Q: The target is a histidine phosphatase family protein from Flavobacteriales.

Target sequence: MILHLLRHAKTEKYAVSGKDFDRNLAEKGLLQLHCLKEFFAKEKMCVFSLFVSAANRTIQTAAGVFPDAHQHIYNELYLADGSRLLKFVNALQTKEDIFLIGHNEGISEFASLLIGESVHLQTSGYVAIEFSCENSAEISSQTGRIIKVFRPEILT

Starting minibinder: SVEEFKAIAEMLFAMARNATKAQYEPAIALLKAFVKRHQSREELRKEVKKAYRFINELESKMDP

Predicted starting complex, target first:
């Protein structure tokens, strides 16, 4: 089965509210989403199970690249670390491929844990990880293989 | 470039058209930022007007 990991696009430094949770995508972040949307269209990406942190920036990222996909929004994904993300994925107990949109450092920690090598995701950074298991309950550390990587050229 | 900003606008319109209840506020925030950045740009006048329309539609859905 395949696990797709995407770090949210570039954000404004601050929210009007002063809360990190409320920070919105910056205009450069929207340009990154345009590039991602084109990449996923070229790859004929099909998203059946889309899981998104409840922060504005992750919801906005998901809506920008997959406007027709249903978002499964979870507060517990907000700034979750790598081990918490593994527990979340294991608890899903699904046979469907999973698309997860989250935050650093947790999403890079998660990719690194699954591969057994250091992986760093930049804003709008994407990695697809393949596992030999057929159920997400069986996804475990050091059992994943990277099959695809993409990042927009508008990186700063 | 103007072409890139028009592409962003179309992405925001798709986001607004397909928004569910949890997505209304996040979508409105981006549409308002687009208007603020581009409201004086003649080349984007149509996109700015359409952004206002979507803002009004989404806000009315939040406050029935």
């Amino acid at each position: 089965m395949i696990l797709h990991l995407l770090r949210h696009a570039k954000t404004e430094k601050y929210a009007v509210s002063g809360k990190d949770f409320d920070r919105n995508l910056a205009e450069k972040g929207l340009l990154q989403l345009h590039c991602l949307k084109e990449f996923f269209a070229k790859e004929k990406m099909c998203v059946f199970s889309l899981f998104v942190s409840a922060a504005n920036r992750t919801i906005q990222t998901a809506a920008g690249v997959f406007p027709d996909a249903h978002q499964h929004i979870y507060n517990e994904l907000y700034l979750a670390d790598g081990s918490r993300l593994l527990k979340f994925v294991n608890a899903l107990q699904t046979k469907e491929d999973i698309f997860l949109i989250g935050h650093n450092e947790g999403i890079s920690e998660f990719a690194s844990l699954l591969i057994g090598e250091s992986v760093h995701l930049q804003t709008s950074g994407y990695v697809a990880i393949e596992f030999s298991c057929e159920n997400s309950a069986e996804i475990s550390s050091q059992t994943g293989r990277i099959i695809k990587v993409f990042r927009p050229e508008i990186l700063t | 470039s103007v072409e890139e900003f028009k592409a962003i606008a179309e992405m925001l319109f798709a986001m607004a058209r397909n928004a569910t209840k949890a997505q209304y506020e996040p979508a409105i925030a981006l549409l308002k930022a687009f208007v603020k950045r581009h409201q004086s740009r003649e080349e984007l006048r149509k996109e700015v007007k359409k952004a206002y329309r979507f803002i009004n539609e989404l806000e009315s859905k939040m406050d029935p």

All structures and binding effects here are computed predictions, not measurements.

The first round is A22V/R37Y. Binder A22 has no steady target contact, while R37 forms a salt bridge with target E27. How would you characterise the effect on binding?

A: Predicted binding suffers greatly, so the starting design remains the template, the design that receives the next mutations. No reliable bound arrangement emerges. Losing the charge pair is a plausible cause, but the two mutations cannot be separated here.

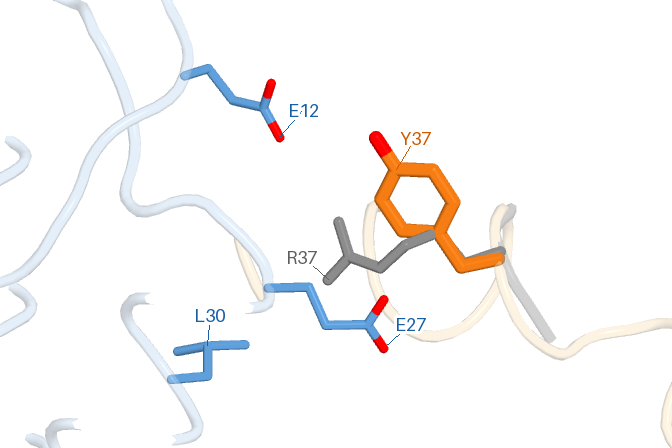
R37Y beside target E12, E27 and L30, with the old side chain gray, the new one orange and target residues blue. In every panel, a dashed line is a polar contact in that particular model; a bond that most other predictions lack is treated as absent in the text.

Q: Binder M11 rests against target L33, H34 and G64, and binder L30 against target Q60. Briefly: M11V/L30N and binding?

A: The pair is predicted to impair it severely, and the template stays. V11 still meets target L33 and H34, while N30 only grazes target N24, L25, L30 and Q60. Replacing a packed leucine with a polar side chain may be the cost, though this round does not isolate it.

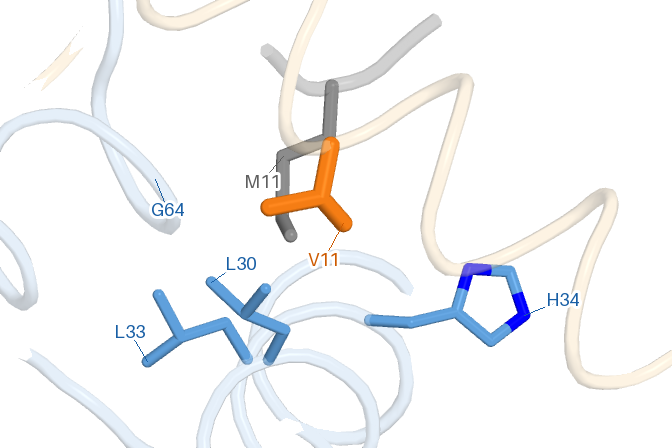
M11V with target L30, L33, H34 and G64.

Q: Binder A7, in the first helix, lies against target H34. Does A7R disrupt association with the target?

A: Yes, modelled association is badly disrupted, and the mutation is dropped. The binder cannot be placed with confidence. A long, charged side chain may be a poor match beside target L31 and H34.

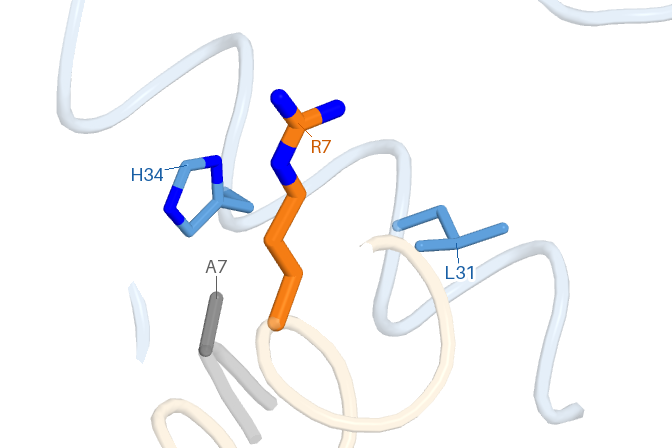
A7R with target L31 and H34.

Q: Binder I8 sits against target L30 and L31, and binder A29 just brushes target N24. What does I8L/A29Y do to binding?

A: Binding is predicted to suffer, so neither is kept. L8 meets the same leucines, Y29 reaches target N24, and binder M15 adds target G64. These contacts do not explain the decline.

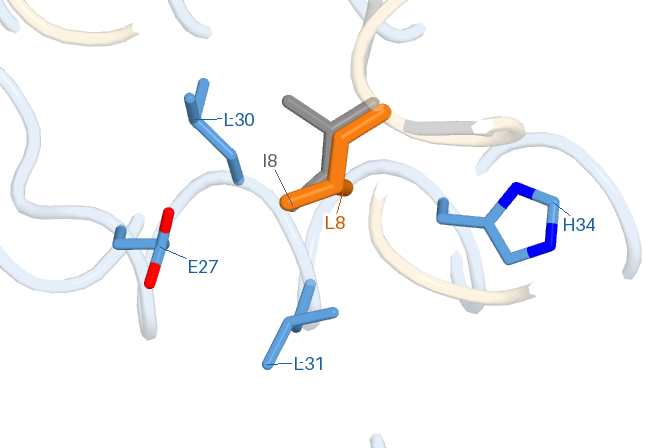
I8L with target E27, L30, L31 and H34.

Q: Binder N18, in the first helix, scarcely reaches target P67. In short, N18Y and binding?

A: It improves predicted binding, and N18Y enters the template. The tyrosine lies against P67 and D68 in a target loop. Its broad ring probably covers surface that asparagine cannot, and aromatic rings often pair well with proline.

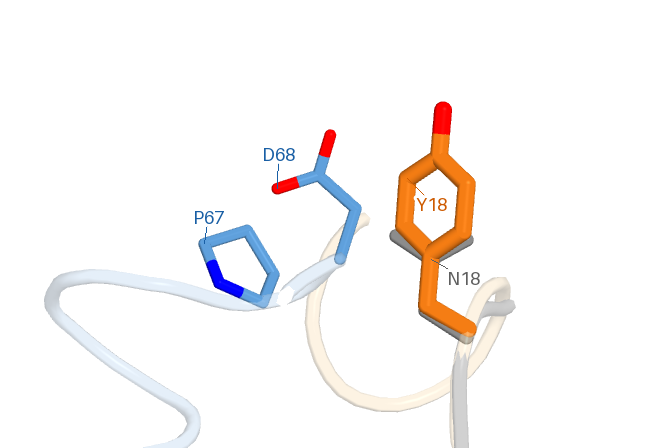
N18Y with target P67 and D68.

Q: Binder A7 still touches target H34, while S40, in a binder loop, has no lasting contact. Does A7R/S40K disrupt association?

A: Yes, the prediction is that association is disrupted, and the template stands. R7 stays against target H34, which binder M11 also picks up, and K40 finds no partner. Suspicion falls on the arginine at the interface, though the contacts show no clear cause.

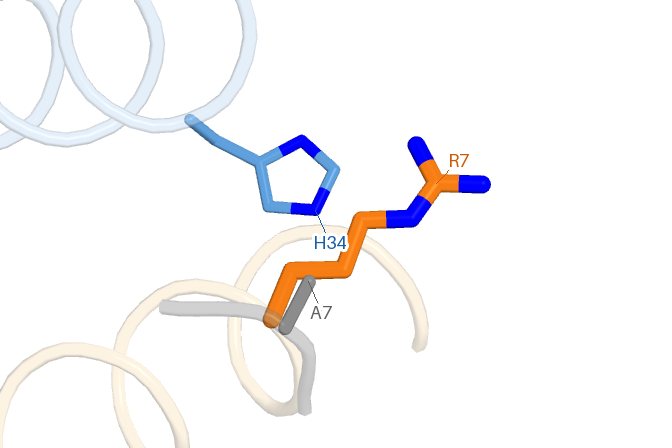
A7R with target H34.

Q: In this template, binder R37 forms a salt bridge with target E12 and leans on target E27. Characterise the effect of R37Y alone.

A: Computed binding suffers, so arginine stays. Tyrosine holds no steady contact with the target. The two glutamates likely favor a long, positive side chain over a neutral ring.

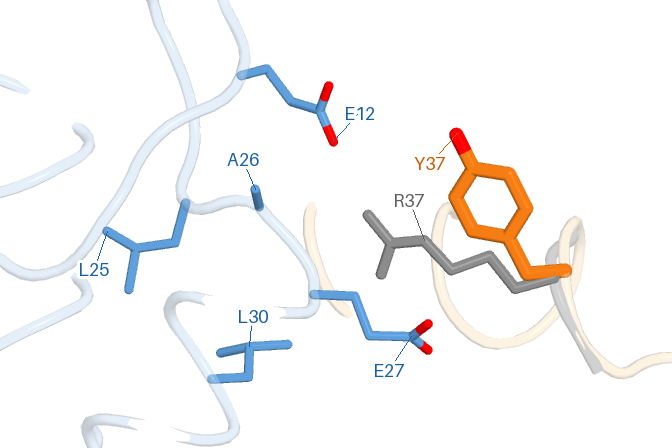
R37Y with target E12, L25, A26, E27 and L30.

Q: Binder A22, in the second helix, lightly touches target I59 and I73. Briefly: A22P and binding?

A: It sharply impairs predicted binding and is discarded. P22 has no stable contact, and the first helix's contacts rearrange. Binder I8, M11 and M15 gain partners, but F5, A14 and Y18 lose target E27, P67 and D68, respectively. Proline's constrained backbone may alter how the helices sit.

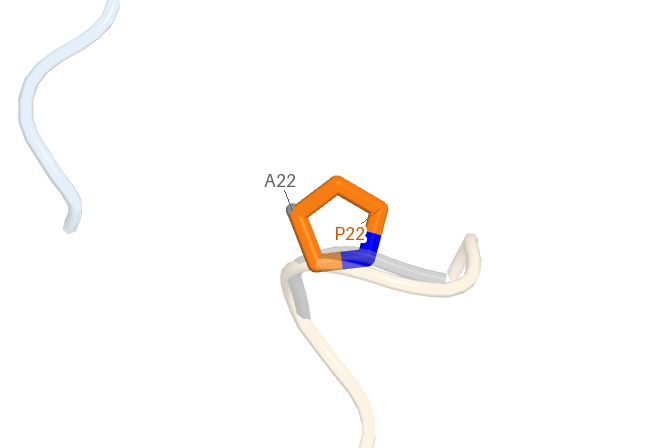
A22P, with the old binder laid onto the new pose and no target residue close enough to draw.

Q: Binder A14 rests on target P67, and binder R37 engages target E12 and E27. Does A14I/R37D disrupt association?

A: Yes, association is expected to weaken, so the template is unchanged. I14 keeps target P67 and adds target K37, but D37 loses the salt bridge and puts negative charge near target E27. That probably outweighs any added packing.

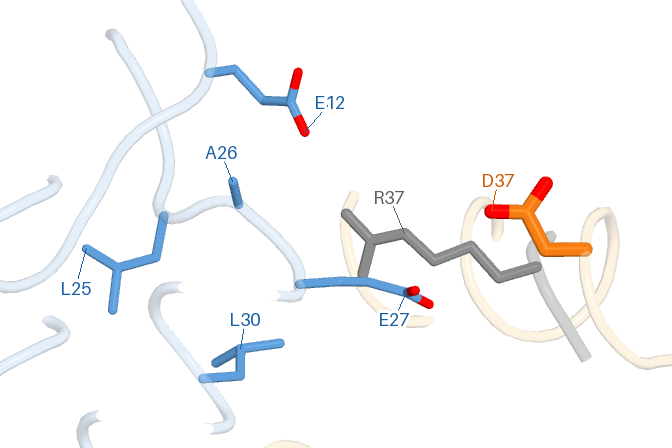
R37D with target E12, L25, A26, E27 and L30.

Q: Back to binder A7, against target H34. What is the effect of A7R alone on the template carrying Y18?

A: Predicted binding suffers, and alanine stays. R7 still touches H34, while binder M11 gains target H34 and loses target L30. Arginine is therefore unfavorable without S40K, perhaps because its bulk and charge disturb the neighboring packing.

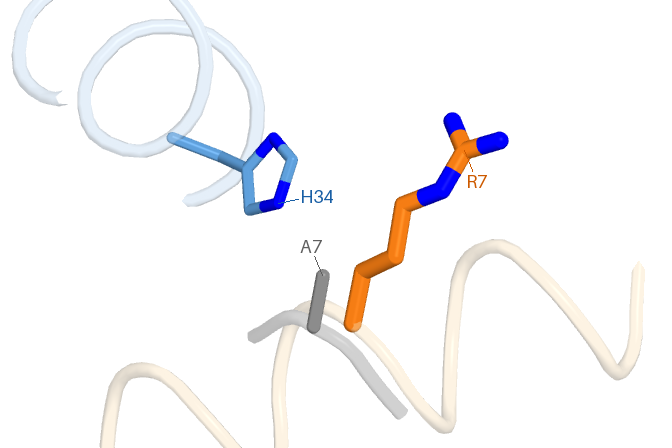
A7R beside target H34.

Q: Binder A14 lies within the first helix, touching target P67. In brief, A14P and binding?

A: Modelled binding is heavily impaired, and the template holds. P14 keeps that contact and binder I8 and M11 gain others, but binder F5 loses target E27 and binder P26 loses target I59. Proline cannot donate a backbone hydrogen bond, so it likely distorts the helix.

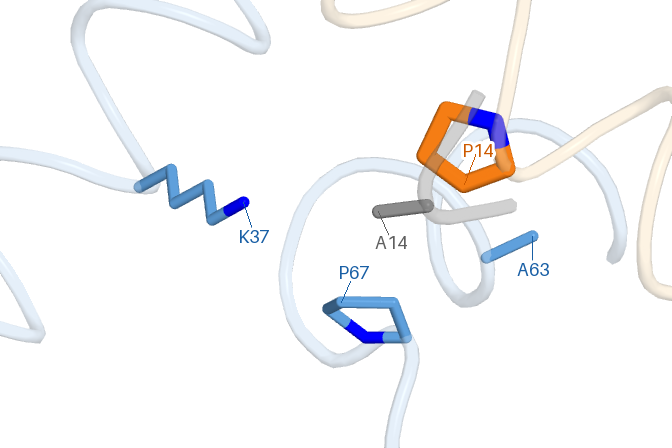
A14P with target K37, A63 and P67.

Q: Binder A22 skims target I59 and I73, binder Q23 meets target Q71, and binder R37 engages target E12 and E27. Does A22M/Q23R/R37E disrupt association?

A: Yes, predicted association is severely disrupted, and none is kept. The binder shifts, M22 and R23 lack steady partners, and E37 sits near the similarly charged target E27. Binder F5, A14 and M15 lose contacts, despite gains that include a hydrogen bond from binder E10 to target H34. Repulsion plausibly contributes, but its share is unknown.

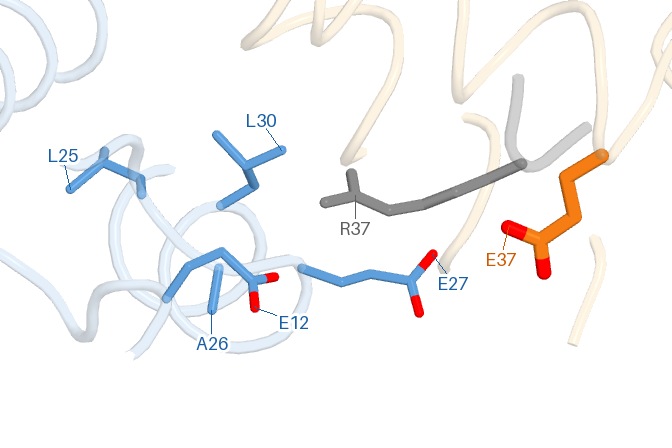
R37E with target E12, L25, A26, E27 and L30.

Q: Binder Y18 covers target P67 and D68. Binder P26 nestles against target I59 and Q60, with a backbone hydrogen bond to Q60. How does Y18N/P26A affect binding?

A: Binding suffers greatly in the prediction, so the template stays. No trustworthy complex emerges. Undoing the favorable tyrosine probably accounts for some of this. Losing the proline ring may add to it, but P26A is not isolated.

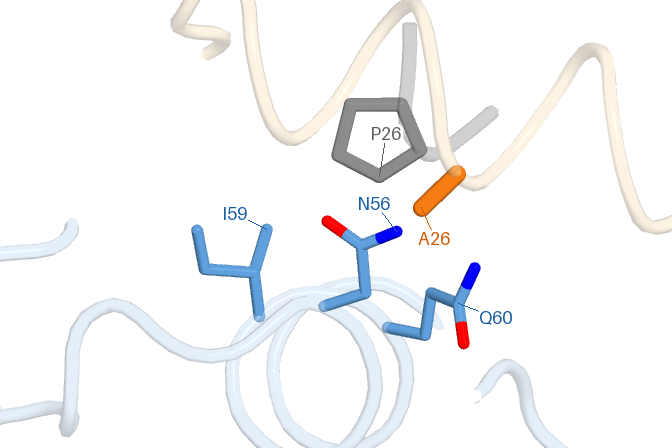
P26A, laid onto the earlier design's pose, with target N56, I59 and Q60.

Q: Binder M11 currently contacts target L30, L33 and G64. Briefly: M11V alone and binding?

A: It improves computed binding and joins N18Y in the template. V11 meets target L33, H34 and G64, and binder I8 gains target E27. A compact hydrophobic side chain may let the helix settle better. This points to L30N as the problem in the second round, although the template differs.

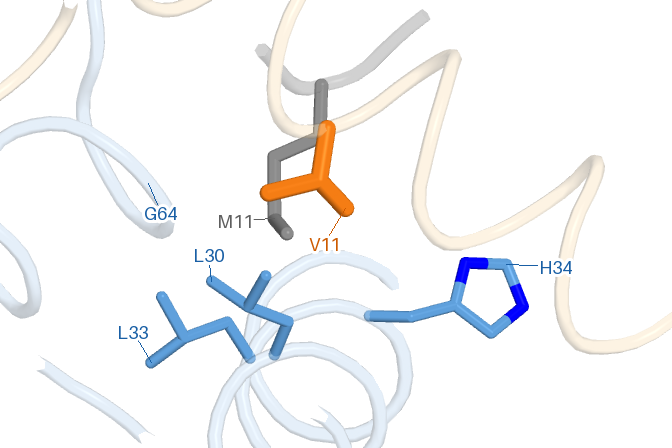
M11V among target L30, L33, H34 and G64.

Q: Binder I8 now fits against target E27, L30 and L31. Does I8W disrupt association?

A: Yes, association is predicted to be strongly disrupted, so isoleucine stays. The variant has no dependable placement on the target. Tryptophan is probably too bulky for this spot against the target helix.

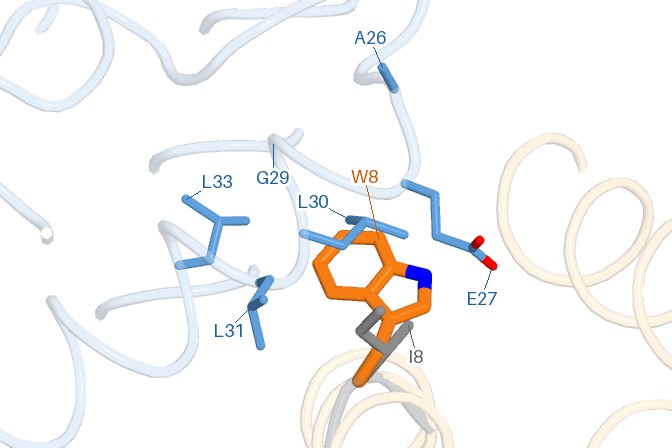
I8W, laid onto the earlier design's pose, with target A26, E27, G29, L30, L31 and L33.

Q: Binder Y18 lies over target P67 and D68. Characterise the effect of Y18W.

A: Predicted binding is essentially unaltered, and the template keeps tyrosine. Tryptophan touches the same residues, suggesting that an aromatic face matters more here than tyrosine's hydroxyl.

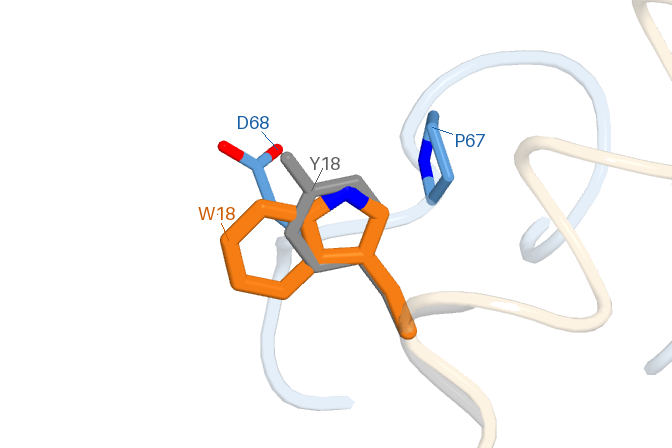
Y18W with target P67 and D68.

Q: Binder F5 leans on target E27, while R41, in a binder loop, has no steady partner. In short, F5A/R41D and binding?

A: The pair improves modelled binding, and both enter the template. Neither new residue holds a target contact. Binder M15 gains target Q60, while binder R37 loses its salt bridge to target E12 and binder H38 its hydrogen bond to target E27. The contacts leave the gain unexplained, and neither mutation can take sole credit.

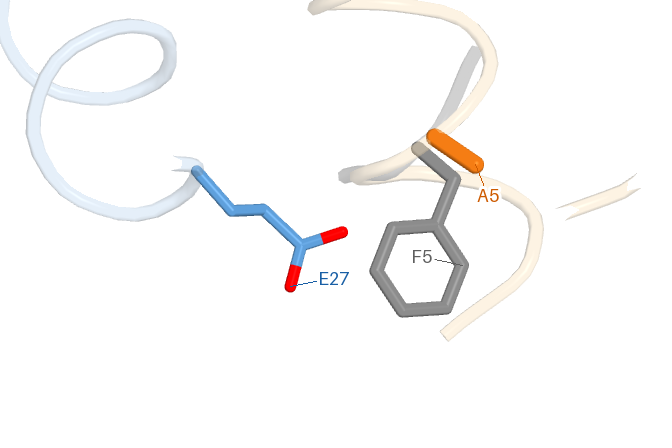
F5A with target E27.

Q: Binder A7 touches target H34, binder A14 touches target P67, and S60, in the binder's third helix, has no regular contact. Does A7I/A14T/S60K disrupt association?

A: No, predicted association is promoted, and all three are carried forward. I7 spans target L31 and H34, T14 keeps target P67, and K60 has no steady partner. Binder H38 regains its hydrogen bond to target E27, while binder M15 loses target Q60. Extra hydrophobic packing by I7 may help, but no mutation is isolated.

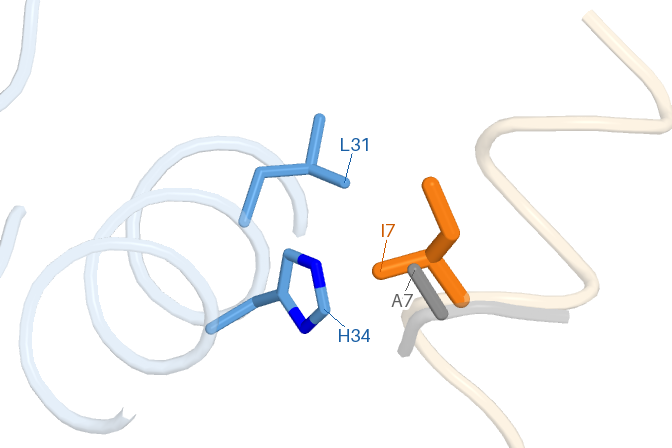
A7I with target L31 and H34.

Q: Which design comes out best overall?

A: The one carrying F5A/A7I/M11V/A14T/N18Y/R41D/S60K. It is predicted to bind far better than the start, with a confidently modelled interface.

Final sequence: SVEEAKIIAEVLFTMARYATKAQYEPAIALLKAFVKRHQSDEELRKEVKKAYRFINELEKKMDP

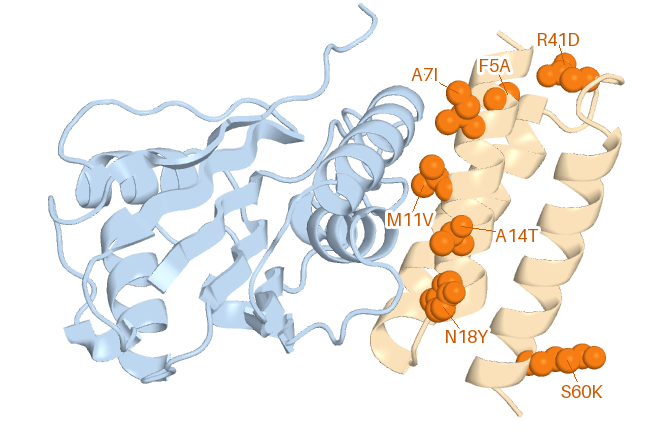
The whole final complex, with the target pale blue, the binder pale orange and side chains that differ from the start as orange spheres.

Q: What does this target want from a binder?

A: The predictions favor a hydrophobic face on the first helix, with binder I7, I8, V11 and L12 covering target L30, L31, L33 and H34. Compact, branched side chains seem to suit binder positions 7, 8 and 11. Further along, binder M15 meets target A63 and G64, and binder T14 meets target P67. Position 18 favors an aromatic ring, tyrosine or tryptophan, over target P67 and D68.

On the second helix, they favor a positive residue at 37 facing target E27, with binder H38 hydrogen bonding alongside. Binder P26 and L30, both against target Q60, look worth keeping, although that evidence comes from paired mutations.

They disfavor arginine at binder position 7, tryptophan at 8, proline at 14 or 22, and tyrosine at 37. Acidic residues at 37 and asparagine at 30 are probably also best avoided.